Student: This site on the Acidimicrobiales copper chaperone PCu(A)C mixes glycine-rich loops with nonpolar side chains. How does a binder satisfy exposed polar backbone and greasy surface at once?

The target: MGRRSLRLGGHVKPARRLTLIAAGAVLAGCAQTANAPSTLTVDRARVGATPAGADAAAYFDIRAGGDDRLTGAVTDAAARASLHEMRDADGGGIMTQVDAVDLPAGIEVRFEPFGDHVMLEDLERDLRPGDNVTITLSFADHASIDVEATVVALVDLAEENR

The starting 92-residue minibinder: DILEAAEEAAERLREIGKDKLAEAVEEYREFLEEREDEFSEEIKEIIEAALKIIKNNADKINEDRVANQFRKLRGKGPPDAVDIYKLFQAIL

This is the structural model for those sequences.
Amino acid sequence: MGRRSLRLGGHVKPARRLTLIAAGAVLAGCAQTANAPSTLTVDRARVGATPAGADAAAYFDIRAGGDDRLTGAVTDAAARASLHEMRDADGGGIMTQVDAVDLPAGIEVRFEPFGDHVMLEDLERDLRPGDNVTITLSFADHASIDVEATVVALVDLAEENR
Amino acid sequence: DILEAAEEAAERLREIGKDKLAEAVEEYREFLEEREDEFSEEIKEIIEAALKIIKNNADKINEDRVANQFRKLRGKGPPDAVDIYKLFQAIL
């Protein structure tokens, strides 16, 4: 629908593409709104090697295009999962379980050794280096995302930024 | 090599005021020096790596949690796989 003109009678343009664009401006607005969802990416998913019945830490990098929050995680490898934030304190970092982790728009939020992490609690099986674990992450303002995490030795996690 | 790693970790911990963990590491070094022949080479290499990680990340480590793990290790003789897991879990 394209453009208008004022004299519709007998002036013979096949104006169906008319566009109607004042009405079409409404359509364009709707399309822009419908097509502007925030993107969310998760990279470098990895889990520390851990025996069955124990708790494993999962790490990844998250970037959200709009403000969001990580609200939970699930995996078939564990009975449940919890979110943990590192807080600075006099004797070093203190880990606190939290209900959500903020994801400010455009900021890469790193879940990394010595820092924020997801704890996969009461593992259903051994996780050995080279294994893969699928983790489903849930968000306040984005659809859940499945990530493939590689299981890595704990010594390698501790040294990954060296 | 493992004894040197323990000395270096303890020195770094004292530099930043983590004296409780430094003391636990120094006590574990004494235990290692007395009983090192009871440890497999693989286990010694893993413990050495943990001590180097502690030295290099001393400012980020929870002192009480890691000191507690070293005290538990000292009471048991050579650590098994579960002991090593718990040590690294406390460090990370």
């Amino acid at each position: 629908m394209g453009r208008r003109s004022l004299r519709l009678g007998g002036h013979v343009k096949p104006a169906r593409r008319l566009t109607l664009i004042a009405a079409g401006a409404v359509l364009a607005g709707c399309a822009q709104t419908a097509n502007a969802p925030s993107t969310l990416t998760v990279d470098r998913a990895r889990v520390g090697a851990t025996p069955a019945g124990a708790d494993a830490a999962a790490y990844f990098d998250i970037r959200a295009g709009g403000d969001d929050r990580l609200t939970g995680a699930v995996t078939d490898a564990a009975a449940r999962a919890s979110l943990h934030e590192m807080r600075d304190a006099d004797g070093g970092g203190i880990m606190t379980q939290v209900d959500a982790v903020d994801l400010p728009a455009g900021i890469e939020v790193r879940f990394e050794p010595f820092g924020d992490h997801v704890m996969l609690e009461d593992l259903e099986r051994d996780l050995r280096p080279g294994d893969n674990v699928t983790i489903t992450l849930s968000f306040a303002d984005h659809a859940s995302i499945d990530v493939e995490a590689t299981v890595v030795a704990l010594v390698d996690l501790a040294e990954e930024n060296r | 090599d493992i004894l040197e790693a323990a000395e270096e970790a303890a020195e770094r911990l004292r530099e930043i005021g983590k004296d409780k963990l430094a003391e636990a590491v120094e006590e574990y070094r004494e235990f290692l020096e007395e009983r090192e022949d009871e440890f497999s080479e693989e286990i010694k290499e893993i413990i050495e790596a943990a001590l180097k990680i502690i030295k290099n990340n001393a400012d980020k480590i929870n002192e009480d949690r890691v000191a507690n793990q070293f005290r538990k290790l000292r009471g048991k003789g050579p650590p098994d796989a579960v002991d090593i897991y718990k040590l690294f879990q406390a460090i990370l």

Tutor: Every structure and change in binding here is computed, not measured. Each design modifies the best so far, the parent. Mutated residues are the binder's, and the partners they touch are the target's.

Student: Lys60 rests on Phe114, and loop residue Asn62 grazes Gly91, Gly93 and Ile94. Is binding lower or higher after Lys60Arg and Asn62Tyr?

Tutor: Lower, by prediction. Arg60 adds a salt bridge to Glu112 and a hydrogen bond to Pro113's backbone, while Tyr62 lies against Gly93 and Ile94. These gains don't explain the decline.

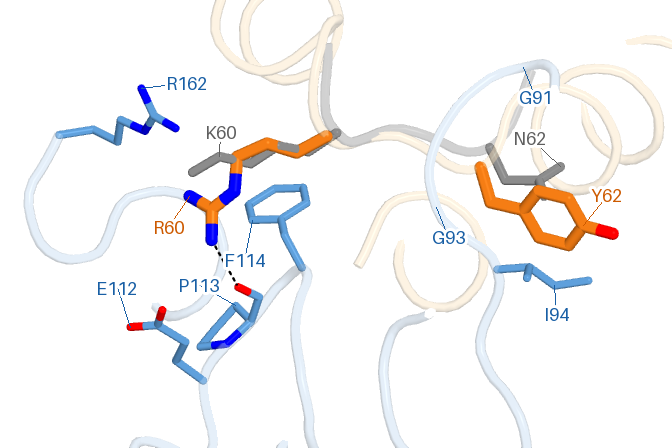
Lys60Arg and Asn62Tyr near Glu112, Phe114 and Ile94, with old side chains gray, new ones orange and target residues blue. These views use one predicted model apiece and draw its polar contacts as dashes; the text counts only contacts that most of the models share.

Student: Asn57 touches Phe114, and Phe88 touches Leu154 and Val155. Does the Asn57Gly, Phe88Trp variant enhance binding?

Tutor: No, predicted binding falls sharply, and no reliable complex emerges. Glycine may loosen binder helix 3, or tryptophan may be too bulky.

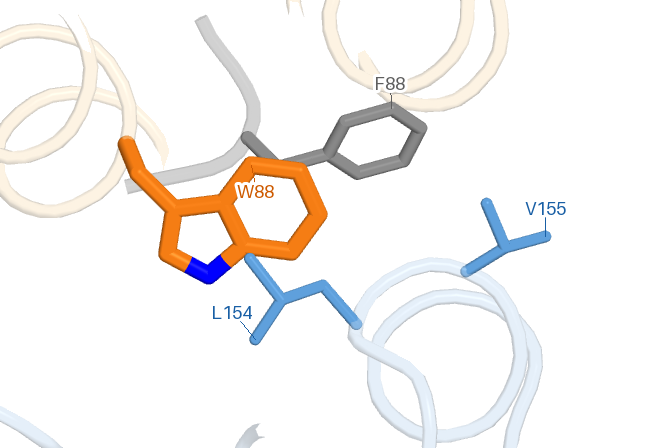
Phe88Trp beside target Leu154 and Val155.

Student: Asn56, Asp59 and Ile61 only brush the target, while Glu63 hydrogen-bonds to Gly91, backbone to backbone. Do Asn56Thr, Asp59Phe, Ile61Leu and Glu63Lys strengthen binding?

Tutor: No, modelled binding weakens, perhaps because that bond disappears and no firm contact replaces it.

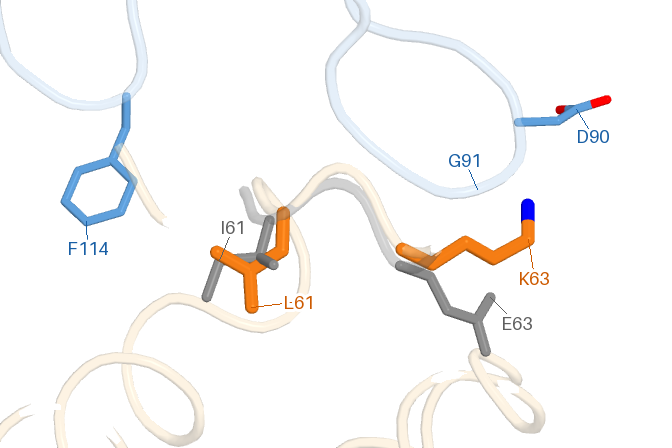
Ile61Leu and Glu63Lys near target Asp90, Gly91 and Phe114.

Student: Ala49 skims Val155, Asn62 the Gly93 loop, and Gln89 Asp55 and Met119; Ala81 has no steady partner. Would you expect Ala49Ile, Asn62Tyr, Ala81Lys and Gln89Ile to help?

Tutor: Yes, they should, and this becomes the parent. Tyr62 meets Met86 and Gly93, Lys81 meets Pro51, and Ile89 covers Asp55, Ala56 and Met119, while Ile49 sits free. The binder shifts, losing its Tyr85 hydrogen bond but bringing its Arg65 onto Met95 and Val82 onto Gly53 and Ala54. Broader packing probably helps, though no single mutation can take credit.

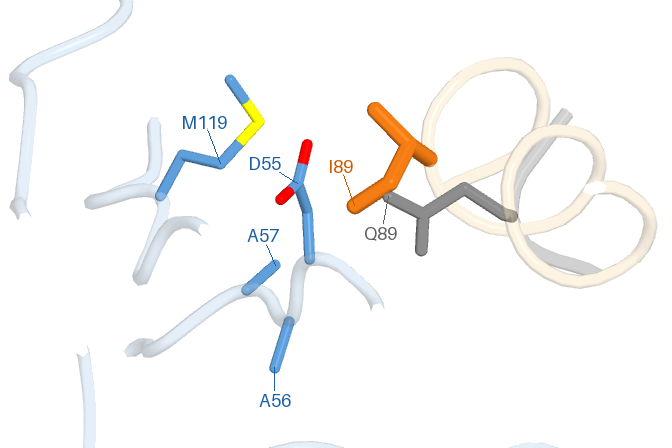
Gln89Ile beside target Asp55, Ala56 and Met119.

Student: Terminal Leu92 nestles against Phe114, Leu154 and Ala158, its backbone bonded to Phe114's. Tyr62 and Val82 hold target loops, and Asn68 is free. Do Tyr62Asp, Asn68Glu, Val82Ala and Leu92Ile leave binding intact?

Tutor: No, they badly impair predicted binding. In a shifted pose, Asp62 bonds to Met95's backbone, Ala82 loses contact, and Ile92 trades Leu154 and Ala158 for Leu157. Lost nonpolar packing is a likely cause.

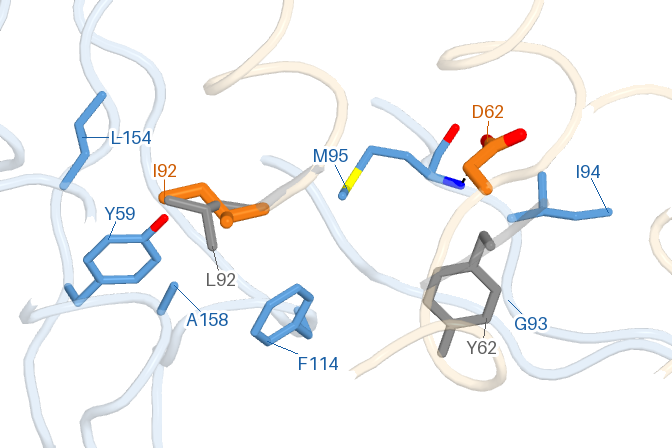
Leu92Ile and Tyr62Asp near target Met95, Phe114 and Leu154.

Student: Phe88 leans on Leu154, and Ile91 grazes Phe114. What would you anticipate from Phe88Tyr and Ile91Val?

Tutor: A predicted decline. The partners stay the same, so contacts don't explain it; burying tyrosine's hydroxyl may be costly.

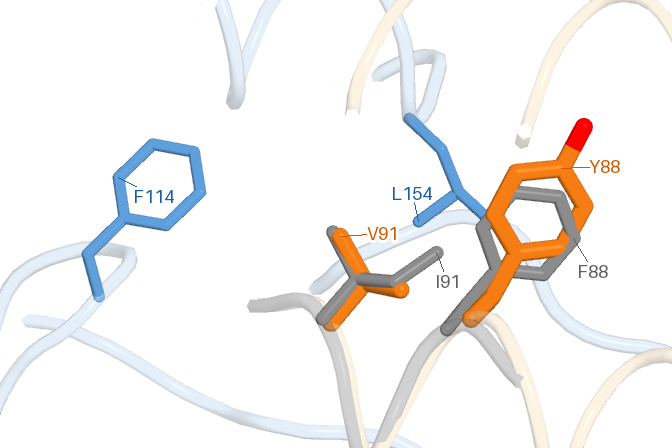
Phe88Tyr and Ile91Val beside target Leu154 and Phe114.

Student: Asn57 touches Phe114 and hydrogen-bonds to Arg162, while Leu92 spans Phe114, Leu154 and Ala158. Is binding lower or higher after Asn57Val and Leu92Tyr?

Tutor: Far lower in the prediction, with no dependable pose. Valine's side chain cannot hydrogen-bond, and tyrosine may overfill leucine's niche.

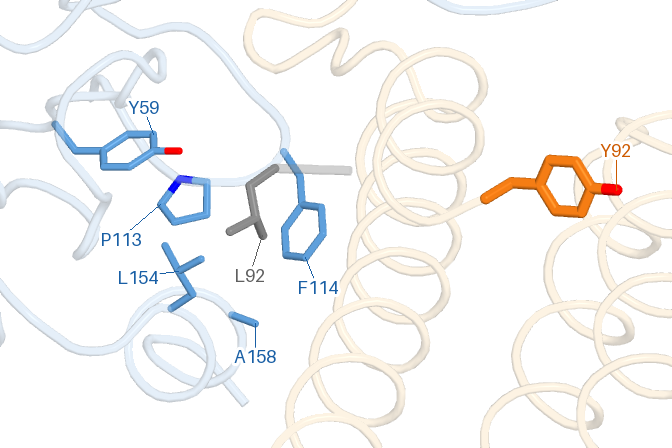
Leu92Tyr overlaid on the parent's pose, near target Phe114 and Leu154.

Student: Tyr85 contacts Thr50, Pro51 and Leu154, sharing Pro51 with Lys81 and Leu154 with Phe88. Tyr62 covers Met86 and Gly93. Does the Tyr62Leu, Lys81Leu, Tyr85Leu, Phe88Met variant enhance binding?

Tutor: No, computed binding drops steeply. Leu62 adds Met95 and Met88 keeps Leu154, but binder Leu81 and Val82 disengage, and Leu85 merely skims Leu154. Helix 5 seems to lose its grip.

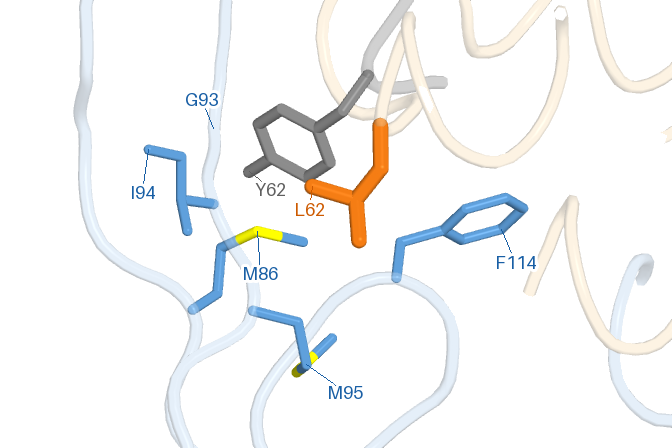
Tyr62Leu beside target Met86, Gly93 and Met95.

Student: Lys60 still rests on Phe114, and Asp64 lacks a partner. Do Lys60Arg and Asp64Asn strengthen binding?

Tutor: Yes, predicted binding strengthens, and both carry forward. Arg60 keeps Phe114 and bonds to the backbones of Ala158 and Glu160, despite the target's like-charged Arg162 nearby. Those bonds may help, but Lys60Arg also appears in a losing design, so context or Asp64Asn may matter.

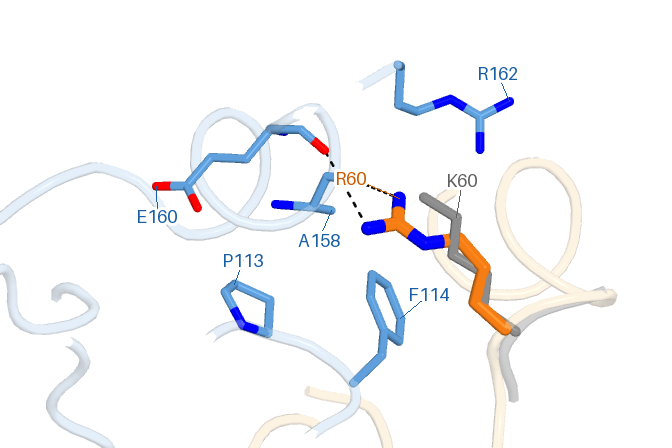
Lys60Arg near target Phe114, Ala158, Glu160 and Arg162.

Student: Val82 sits on Gly53 and Ala54, and Leu92 between Phe114 and the target helix. Would you expect Val82Asn and Leu92Gly to help?

Tutor: No, they should greatly hinder engagement, and no convincing complex forms. Both give up nonpolar surface, probably removing anchors.

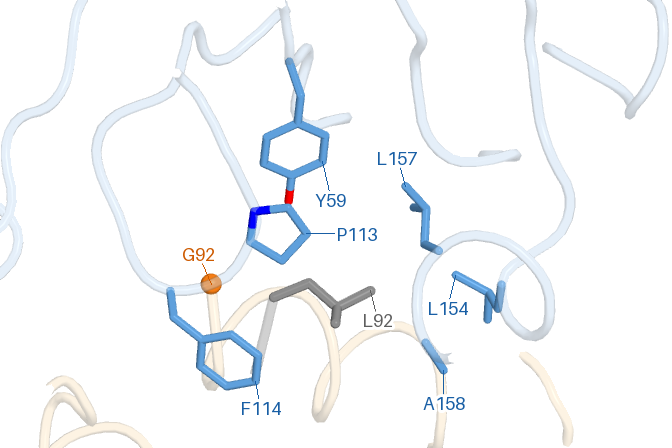
Leu92Gly near target Phe114, Leu154 and Ala158.

Student: Ile61 presses on Phe114, and Phe88 on Leu154. Do Ile61Tyr and Phe88Asp leave binding intact?

Tutor: No, modelled binding suffers severely. Both keep their partners, but binder Val82 lets go and Tyr85 exchanges Leu154 for Ala54. A carboxylate probably suits greasy Leu154 poorly.

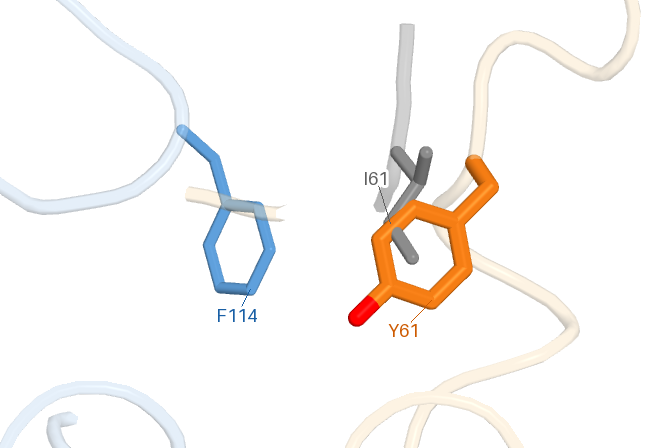
Ile61Tyr beside target Phe114.

Student: Tyr62 lies against Met86 and Gly93, while loop residue Pro78 makes no lasting contact. What would you anticipate from Tyr62Ser and Pro78Thr?

Tutor: A predicted improvement, giving a new parent. Ser62 hydrogen-bonds to Gly93's backbone, and a small polar group plausibly suits that exposed loop. Thr78 has no partner but could contribute indirectly.

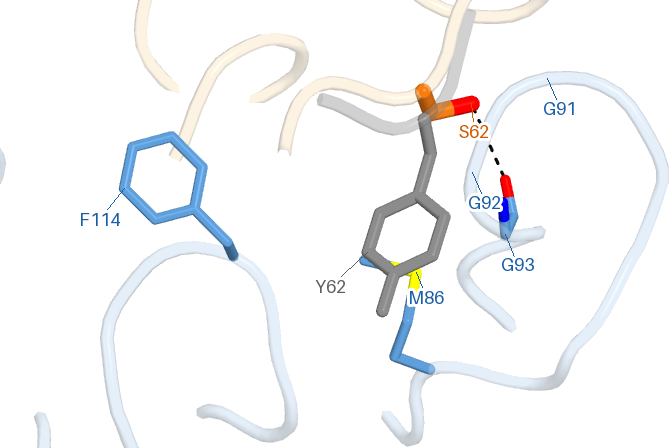
Tyr62Ser near target Met86 and Gly93.

Student: Tyr85, Phe88 and Leu92 all touch Leu154, and Ile49 is free. Is binding lower or higher after Ile49Leu, Tyr85Ile, Phe88Leu and Leu92Glu?

Tutor: Much lower, as computed, with no trustworthy placement. Removing two rings and adding a charge probably dismantles the nonpolar face.

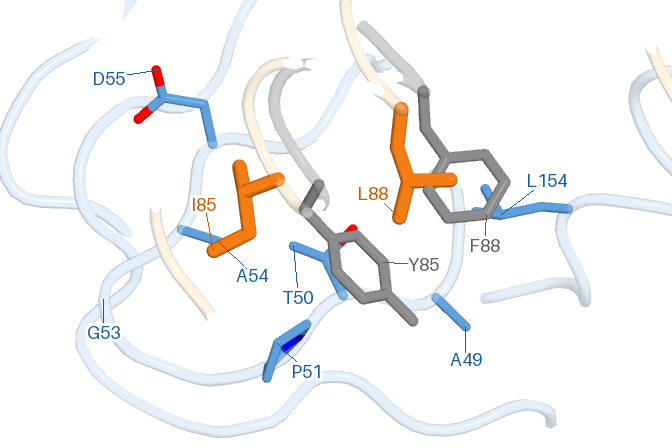
Tyr85Ile and Phe88Leu overlaid on the parent's pose, near target Pro51 and Leu154.

Student: Tyr85 bridges Thr50, Pro51 and Leu154, which Phe88 also touches. Does the Tyr85Arg, Phe88Met variant enhance binding?

Tutor: No, it greatly reduces predicted binding. The binder shifts; Met88 retains Leu154, but Arg85 keeps only Pro51. Flexible chains may be poor substitutes for flat rings here.

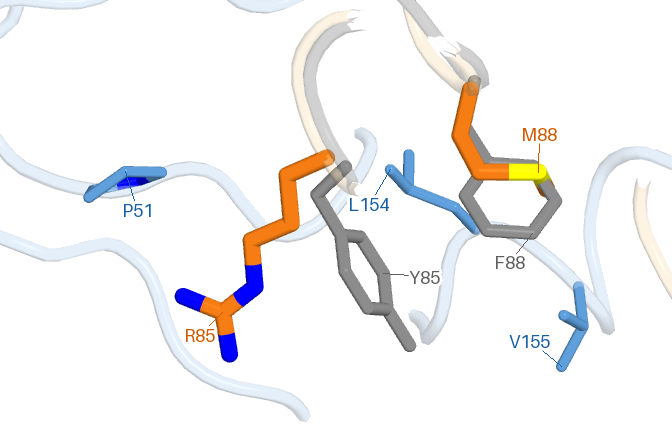
Tyr85Arg and Phe88Met near target Pro51 and Leu154, with the parent overlaid on the new pose.

Student: Ile61 touches Phe114, and Ser62 bonds to Gly93. Do Ile61Leu and Ser62Asp strengthen binding?

Tutor: No, computed binding gets weaker. Leu61 keeps Phe114, while Asp62 touches Gly93 without the hydrogen bond, a possible cause. Binder Lys81 also leaves Pro51.

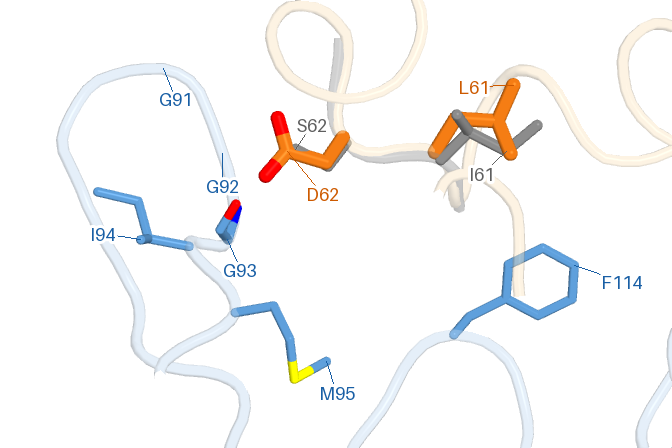
Ser62Asp and Ile61Leu near target Gly93 and Phe114.

Student: Arg60 and Ile61 contact Phe114, Ser62 holds Gly93, and Val82 meets Gly53 and Ala54. Would you expect Arg60Lys, Ile61Val, Ser62Tyr and Val82Leu to help?

Tutor: No, they should hinder engagement considerably. Their partners persist, but Tyr62 swaps the hydrogen bond for packing against Met86 and Gly93, and binder Ile53 loses Leu154. These modest changes don't fully explain the drop.

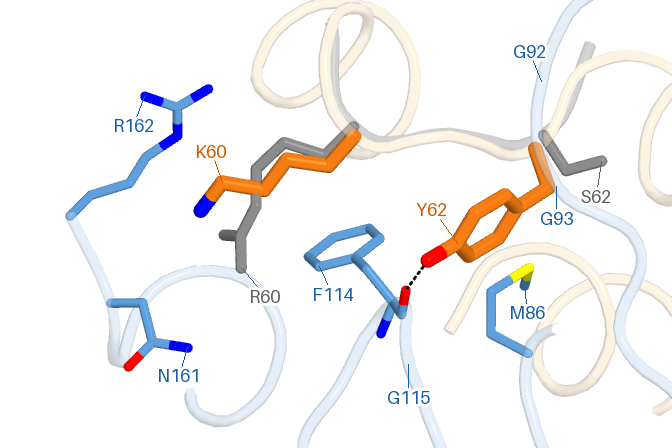
Arg60Lys and Ser62Tyr near target Met86, Gly93 and Phe114.

Student: Ser62 bonds to Gly93, Arg65 rests on Met95, Ile91 brushes Phe114, and Leu92 fills its niche. Do Ser62Leu, Arg65Leu, Ile91Val and Leu92Ile leave binding intact?

Tutor: No, predicted binding is much poorer. Leu62 gains packing but loses the bond, Leu65 disengages, and Val91 changes little. Ile92 keeps only Phe114, suggesting that its branching limits its reach.

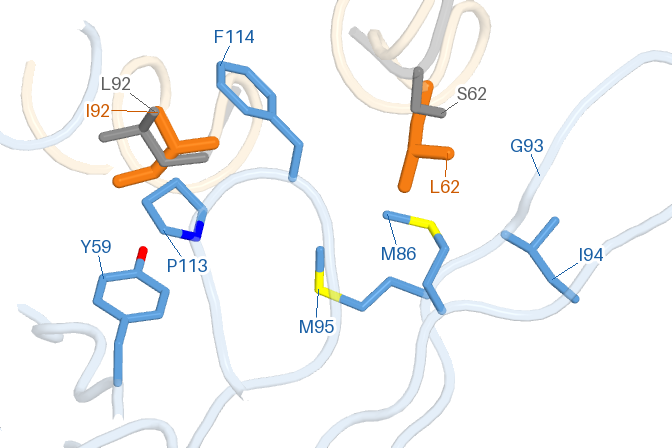
Leu92Ile and Ser62Leu near target Met86, Met95 and Phe114.

Student: Lys81 touches Pro51, and Leu92 touches Phe114, Leu154 and Ala158. What would you anticipate from Lys81Arg and Leu92Gly?

Tutor: A large predicted decline, without a credible pose. Losing leucine's side chain is the likelier cause, though neither mutation is isolated.

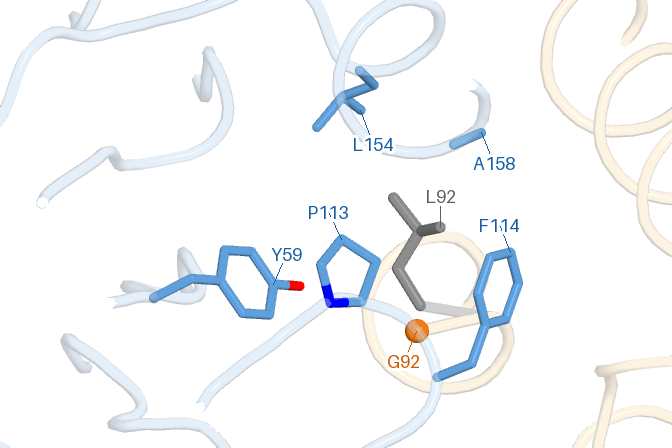
Leu92Gly overlaid on the parent's pose, near target Phe114, Leu154 and Ala158.

Student: Which design comes out best?

Tutor: The one carrying Ala49Ile, Lys60Arg, Asn62Ser, Asp64Asn, Pro78Thr, Ala81Lys and Gln89Ile. Its interface is confidently modelled, and its predicted binding is far better than the starting design's.

Its sequence: DILEAAEEAAERLREIGKDKLAEAVEEYREFLEEREDEFSEEIKEIIEIALKIIKNNADRISENRVANQFRKLRGKGTPDKVDIYKLFIAIL

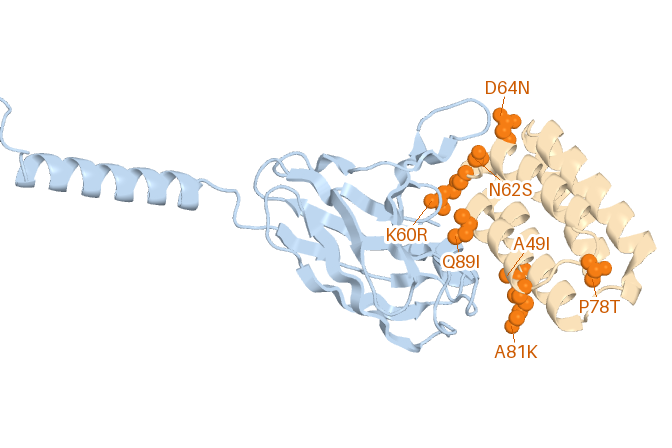
The final complex, with the target pale blue, the binder pale orange and side chains differing from the start as orange spheres.

Student: So what does this target want?

Tutor: The predictions favor a well-fitted nonpolar face. Binder Tyr85 and Phe88 supply rings against target Leu154, with Tyr85 also reaching Thr50 and Pro51. Binder Leu92 links target Phe114 to Leu154 and Ala158, and binder Ile53 covers that same helix. Binder Asn57, Arg60 and Ile61 surround Phe114, while Lys81, Val82 and Ile89 lay aliphatic surface along the target from Pro51 to Ala56. The glycine-rich loop seems to prefer hydrogen bonds, from the binder's small Ser62 and the backbone of Glu63.

Because mutations come in groups, individual preferences remain inferences. Still, every design altering binder position 85, 88 or 92 fares worse, so the predictions argue against shrinking, enlarging, rebranching or charging those side chains.